Designing a nanobody against a Bacillus DUF1998 domain-containing protein

Target sequence: MGTVMKLYRYTSESEITPSILIERNVKITIEPGKTLYTPLDVGCNKYDIRTIQVTNDSNVEAMLFMYDQKENGNQIYKSLSEKRTYDILAIPCEDKDHTNKVHLYIENRGVANSTFNVSMKAIRLS

Starting nanobody: EVQLLESGGGLVQPGGSLRLSCAASGRTFSSYAMGWFRQAPGKGREFVATINRDANFRYYGDSVKGRFTISRDNSKNTAYLQMNSLRAEDTAVYYCAASDSSRLGLTDASDYDYWGQGTQVTVSS

Computed backbone of the complex, before any changes:
Amino acid sequence: MGTVMKLYRYTSESEITPSILIERNVKITIEPGKTLYTPLDVGCNKYDIRTIQVTNDSNVEAMLFMYDQKENGNQIYKSLSEKRTYDILAIPCEDKDHTNKVHLYIENRGVANSTFNVSMKAIRLS
Amino acid sequence: EVQLLESGGGLVQPGGSLRLSCAASGRTFSSYAMGWFRQAPGKGREFVATINRDANFRYYGDSVKGRFTISRDNSKNTAYLQMNSLRAEDTAVYYCAASDSSRLGLTDASDYDYWGQGTQVTVSS
């Protein structure tokens, strides 16, 4: 990682590679008590997740689970609780299926139909 | 309440495959998360796999990941465990289990309230 990825792209004159920072959002509407799947297009197969934020249009709670593969994947992230809406992280991930996606499962733990927005910031590693 | 009946167990050689079925009767099958556990002689019950009620989330124990596949067919009120590349250490009684919880990652036996009677799987050369 270290110097080559970051420093090759930046010293005083060489620009940090414009694609090293990944910012992604997805919205999904979920009935109460249901868990729905949605992919999030990361655009690469190796990355380091730095922030996750889950917000919604009401005071409804959710759990977010993230996997590096849709089938038989490793769980790379799980909400600490349904009330936590922002995490600062350092999670190196690899999508071995080369789909360029991370796989999200969002459970609506409230009693109302709600629209959730999941926001991710990550660092491209490949 | 739901009643569960496993089938498909038997004797198989190492490297072989079996498909276990878990037929459910009683209350609506589609409202339950389903799990598979196994118990080898002299050991505690080990988590094998779970599938949520919506059939869009699956999770596996480390010892079986990549070899076993859990699935369900809500129209047939049946859950399945496809077991490939079987090894001697997979020899056990396999139990299916059901939970009305909507949570993901139901990996403890205590997460499940309804259990089948078990089916024997023996992997022997």

The site spans target strand residues including K34, T35, F65, Y67, K78, Y105 and E107, and loop residues including N72, Q75 and R109. The nanobody meets it mainly through its binding loops CDR2 and CDR3. Numbering is sequential along each chain and follows no antibody scheme. All structures are computed, and each change in affinity reflects a prediction model's assessment of the interface, with nothing measured. Every step alters the current lead, initially the starting nanobody.

Problem: What happens with N52H in CDR2 and S102V in CDR3?

Solution: Predicted affinity decreases, and both are discarded. Binder N52 only grazes target T35, while binder S102 hydrogen-bonds to target E107. Valine's side chain cannot make that bond, but the variant has no reliable pose, so the cause is uncertain.

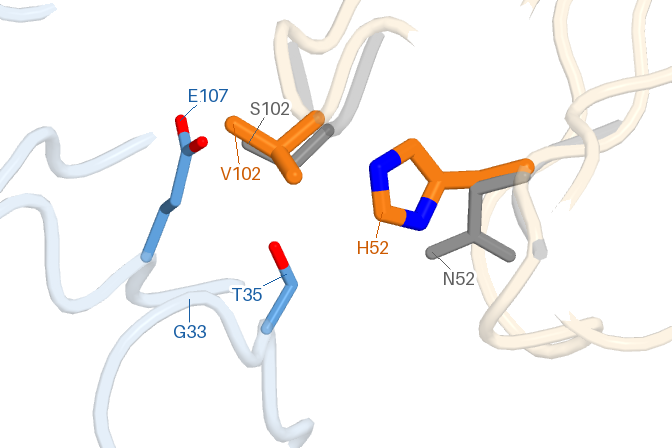
S102V and N52H are laid onto the earlier pose near target T35 and E107, with old side chains gray, new ones orange and target residues blue. These views use one predicted model apiece and draw its polar contacts as dashes; a bond that most other predictions lack is treated as absent in the text.

Problem: How do S102F, G105D and A109L, all in CDR3, fare?

Solution: Predicted affinity increases, making this the current lead. Binder 102 trades its hydrogen bond to target E107 for packing against target R109, whose flat charged group suits an aromatic ring. Binder D105 brushes target Y67 and Q75, where glycine had no steady contact, and binder 109 has none before or after. The ring may explain the gain, which comes despite binder R103 now lying near the similarly positive target K78.

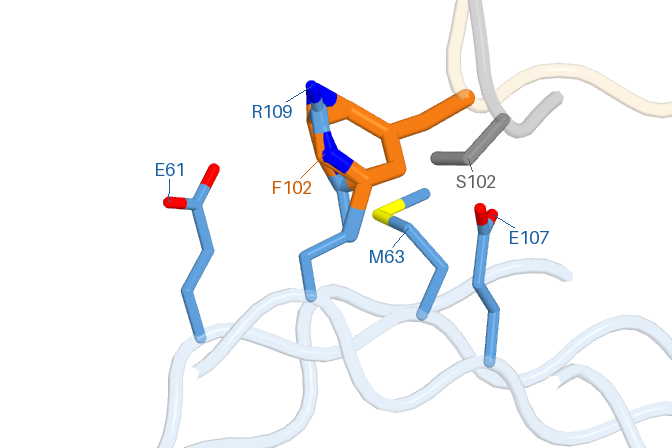
S102F is shown near target E61, M63, E107 and R109, with the old binder laid onto the new pose.

Problem: What follows from F57V and Y59H in CDR2?

Solution: Predicted affinity decreases sharply, no dependable pose emerges, and the lead stands. Binder F57 rests against target Y67 and Y105, and binder Y59 against target N72. Both replacements are smaller, and valine in particular probably cannot cover the tyrosines as a ring does.

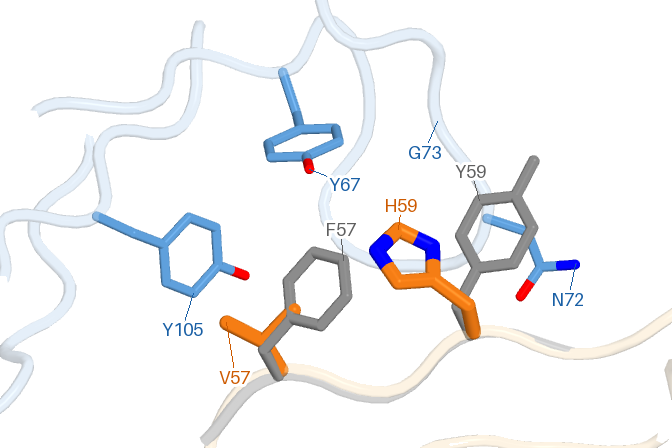
F57V and Y59H are laid onto the earlier pose near target Y67, N72 and Y105.

Problem: Where do D100P and R103D take CDR3?

Solution: To a large increase in predicted affinity, and both are kept. Binder R103 sat near target K78, positive against positive, whereas D103 forms salt bridges with target K78 and R109. Binder 100 goes from grazing target R109 to no steady contact. Binder D105 now lies against target Y67, and binder N56 gains a backbone hydrogen bond to target K70. Charge reversal is the likeliest reason, though proline may also help by stiffening the loop.

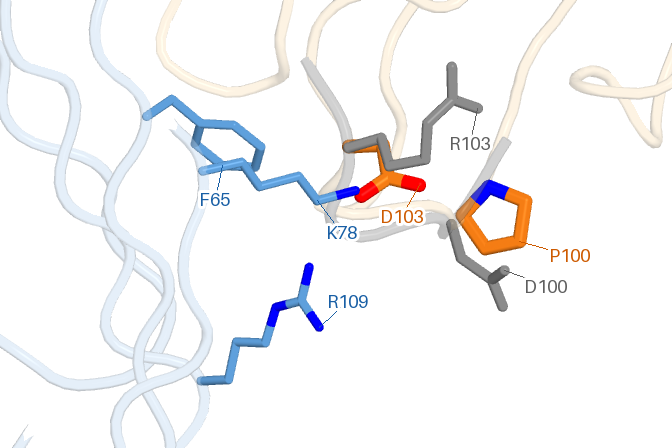
R103D and D100P are shown with target F65, K78 and R109.

Problem: What comes of D54W in CDR2 with D105V in CDR3?

Solution: A steep decrease in predicted affinity leaves the lead in place. Binder D54 makes a salt bridge with target K34 and a hydrogen bond to the backbone of target T35, while binder D105 hydrogen-bonds to target Y67. Greasy side chains seem ill suited to these polar jobs, though the model cannot place the variant with confidence.

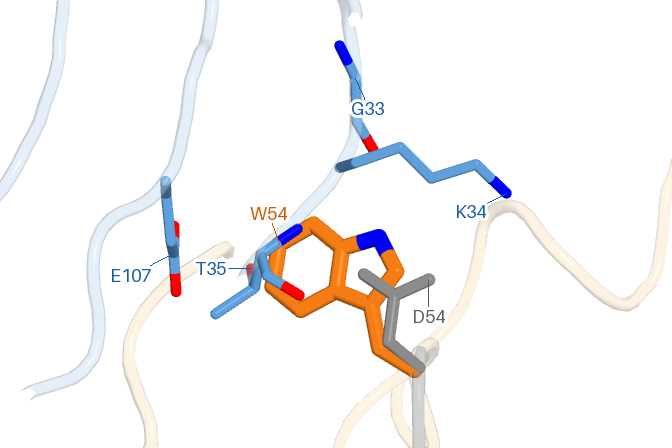
D54W is laid onto the earlier pose near target K34, T35 and E107.

Problem: How does the design respond to R58G in CDR2 plus D103G and L104I in CDR3?

Solution: Its predicted affinity decreases, so the set is dropped. Binder 58 loses only glancing contact with target E71 and N72, and I104 touches target F65 and Y105 as leucine did. Binder G103 gives up the salt bridges for a backbone hydrogen bond to target E107. Binder D105 takes over target K78, but binder N56 loses backbone bonds and binder Y59 leaves target N72. The missing acid and a loosened CDR2 could both contribute.

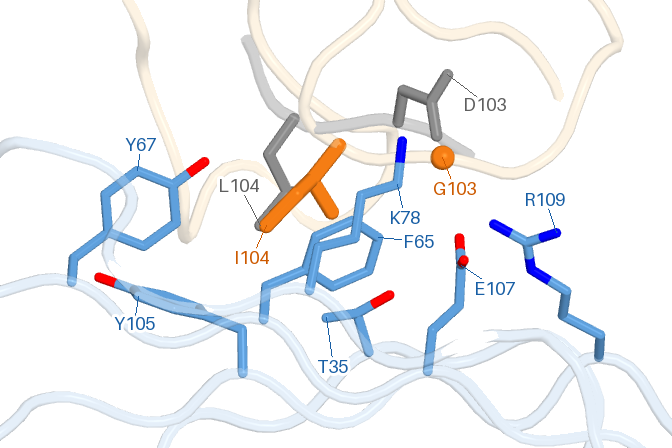
L104I and D103G are shown with target F65, K78, Y105, E107 and R109.

Problem: What do D54E and F57I in CDR2 do alongside L104A in CDR3?

Solution: They greatly decrease predicted affinity and are set aside. No trustworthy pose results. Glutamate keeps the charge of binder D54 but may be too long for its bonds to target K34 and T35. The other substitutions trim binder F57 and L104, which together cover target F65, Y67 and Y105, so lost packing is also plausible.

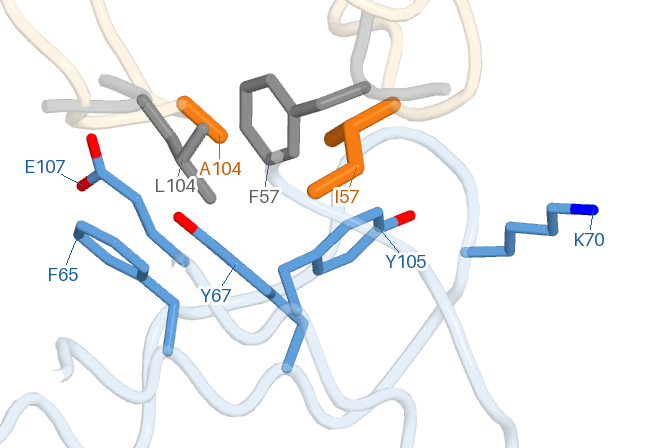
L104A and F57I are shown with target F65, Y67 and Y105.

Problem: What is the effect of N52L and D54T in CDR2?

Solution: Predicted affinity decreases markedly, without a credible pose, and neither is kept. Binder N52 has little contact with target T35 to lose. Threonine at binder 54 can hydrogen-bond but lacks aspartate's charge for target K34, which may be the greater cost.

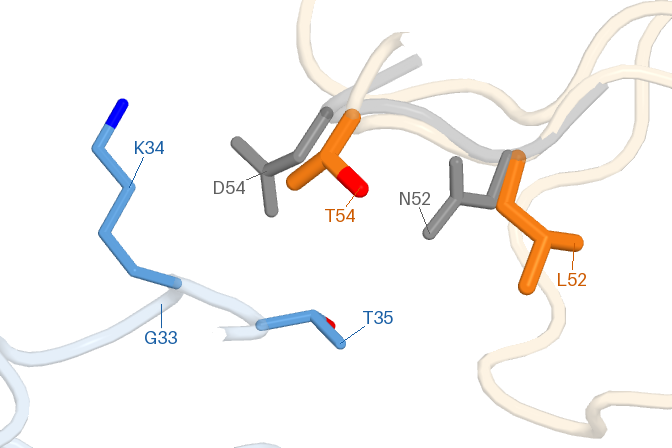
D54T and N52L are laid onto the earlier pose near target G33, K34 and T35.

Problem: How do D54H and R58Y in CDR2 combine with F102I in CDR3?

Solution: The decrease in predicted affinity is large, and the lead is unchanged. Binder D54 again loses its charge, R58 had only skimmed target E71 and N72, and isoleucine removes the ring lying against target E107 and R109. With the pose unresolved, the blame cannot be divided.

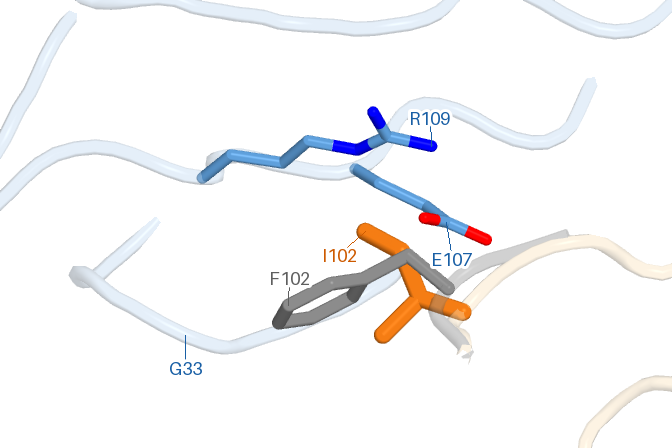
F102I is laid onto the earlier pose near target E107 and R109.

Problem: What results from N56M and Y59H in CDR2?

Solution: Predicted affinity decreases, and the pair is rejected. Binder N56 hydrogen-bonds to the backbone of target T35, touches target Y37, and makes backbone bonds to target K70 and Y105. Methionine only leans on T35, while binder H59 keeps tyrosine's contact with target N72. Binder N52 and D54 gain hydrogen bonds to target T35, apparently too little compensation.

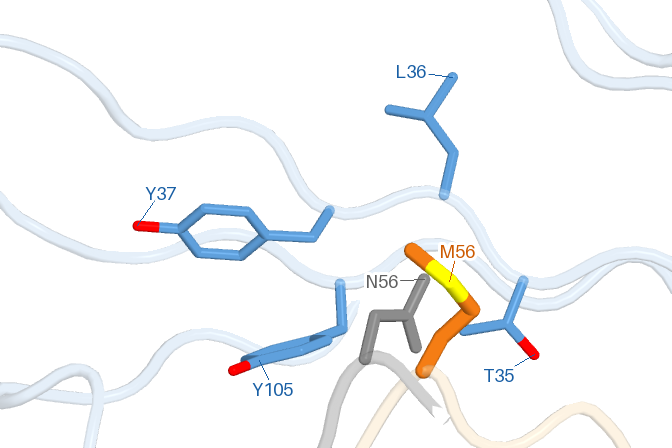
N56M is shown with target T35, Y37 and Y105.

Problem: What about N56V in CDR2 with S101A in CDR3?

Solution: Predicted affinity increases, and this becomes the current lead. Binder V56 also gives up asparagine's hydrogen bonds, but nestles against both target T35 and Y105, suggesting that a compact, branched side chain fits better than methionine. Binder A101 makes a backbone hydrogen bond to target R109, where serine had no steady contact. Binder N52 bonds to target T35, and binder R53 lies against target R109 despite their like charges. Either substitution could carry the gain.

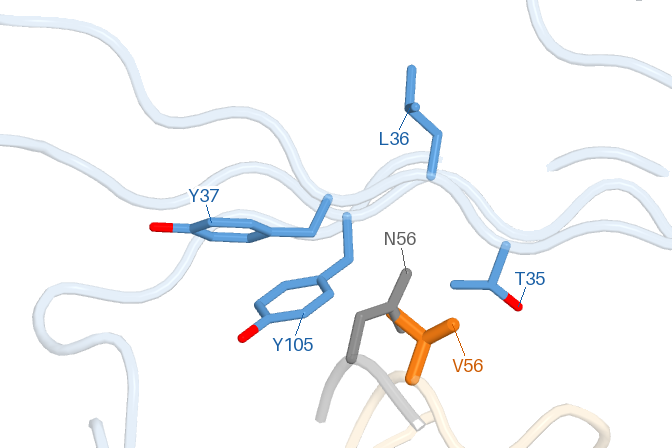
N56V is shown with target T35, Y37 and Y105.

Problem: What happens when CDR3 receives D103F and L104R?

Solution: Predicted affinity decreases steeply, no convincing pose is found, and the lead stays. Binder D103 touches target F65, hydrogen-bonds to target Q75 and pairs with target K78, and phenylalanine cannot supply those polar bonds. Arginine replaces the leucine seated against target F65, Y67 and Y105, where burying a charge is probably costly.

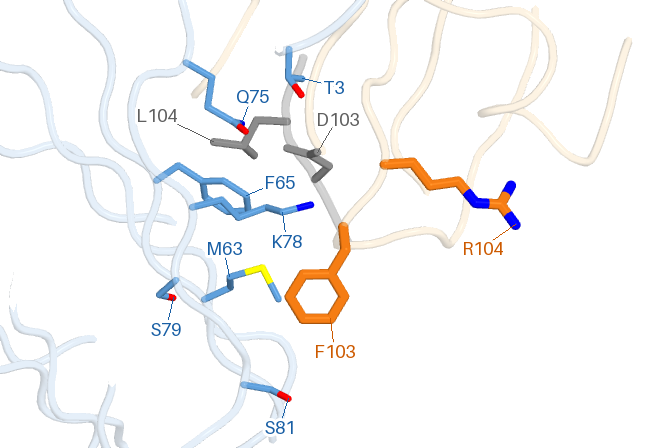
D103F and L104R are laid onto the earlier pose near target F65, Q75 and K78.

Problem: How do D103Q, L104I and D105V in CDR3 turn out?

Solution: They bring a large decrease in predicted affinity and are discarded. Binder Q103 merely brushes target F65 and K78, with no salt bridge. Binder I104 keeps target F65 and Y105 but loses Y67. Binder V105 still touches target Y67, but aspartate's hydrogen bonds to it and to target Q75 are gone. Packing alone seems unable to replace the polar network.

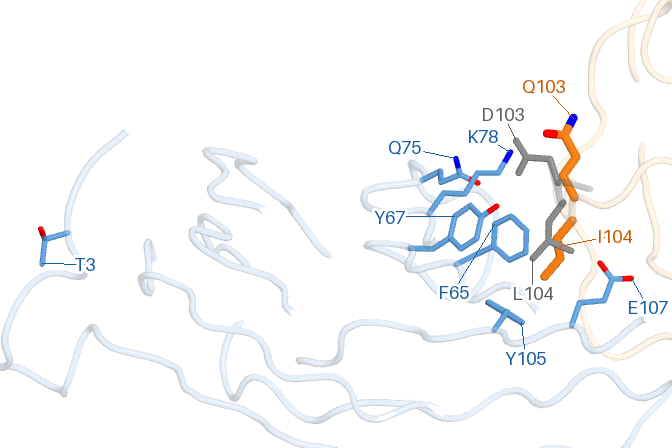
D103Q and L104I are shown with target F65, Y67, Q75, K78 and Y105.

Problem: What do A101S, F102S and D103R do in CDR3?

Solution: Predicted affinity decreases greatly, so these reversions are dropped. Binder 101 keeps its backbone bond to target R109. Binder F102 spreads across target E61, A62, M63, E107 and R109, whereas serine reaches only R109. Binder R103 again puts positive charge beside target K78, and binder D105 loses its hydrogen bond to target Y67. Lost coverage and repulsion probably both count.

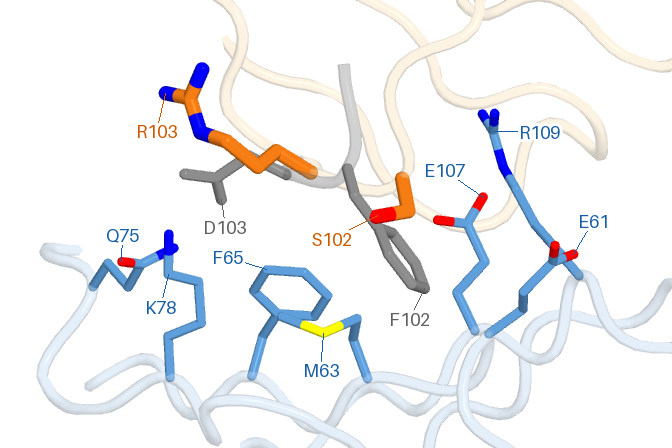
F102S and D103R are shown with target E61, M63, K78, E107 and R109.

Problem: What follows from D54N in CDR2 and F102Q in CDR3?

Solution: A sharp decrease in predicted affinity means neither is kept. Binder N54 retains the bond to the backbone of target T35 but loses aspartate's other contacts with target K34 and T35. Removing an acid near target E107 brings no evident rescue. Binder Q102 only skims target F65 and R109, and binder R53, V56 and P100 lose contacts too, suggesting that the ring or the acid steadies the wider interface.

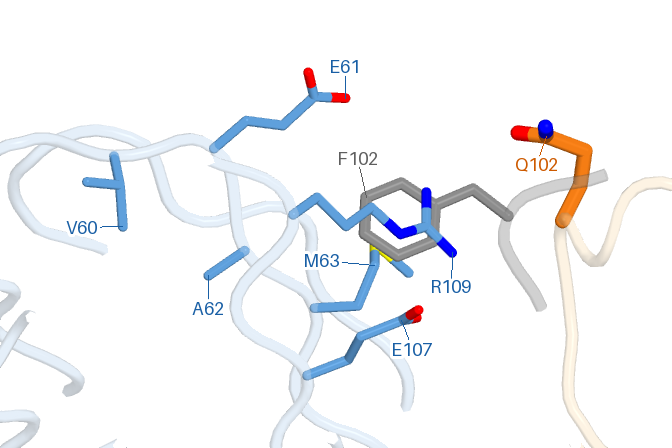
F102Q is shown with target E61, A62, M63, E107 and R109.

The best design overall carries N56V, D100P, S101A, S102F, R103D, G105D and A109L. Its modelled interface is confident, and its predicted affinity is far above the starting nanobody's.

Final nanobody: EVQLLESGGGLVQPGGSLRLSCAASGRTFSSYAMGWFRQAPGKGREFVATINRDAVFRYYGDSVKGRFTISRDNSKNTAYLQMNSLRAEDTAVYYCAASPAFDLDLTDLSDYDYWGQGTQVTVSS

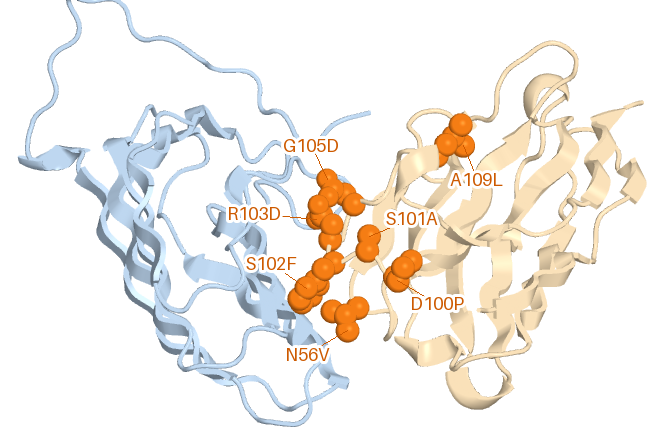
The final complex shows the target in pale blue, the binder in pale orange and side chains that differ from the start as orange spheres.

What does this target want? Substitutions always came in groups, so each preference is an inference. The predictions favor covering target F65, Y67 and Y105 with an aromatic ring at binder 57 and leucine at 104, with compact valine at 56 against target T35 and Y105. They favor phenylalanine at binder 102, spanning target M63, E107 and R109.

Around that packing they favor aspartates: binder 54 at target K34 and T35, binder 103 at target K78 and Q75, and binder 105 at target Y67 and Q75. They disfavor positive charge at binder 103 or 104, shrinking the side chains at 57, 102 or 104, and replacing D54, since every variant that does so loses predicted affinity, even with glutamate or asparagine.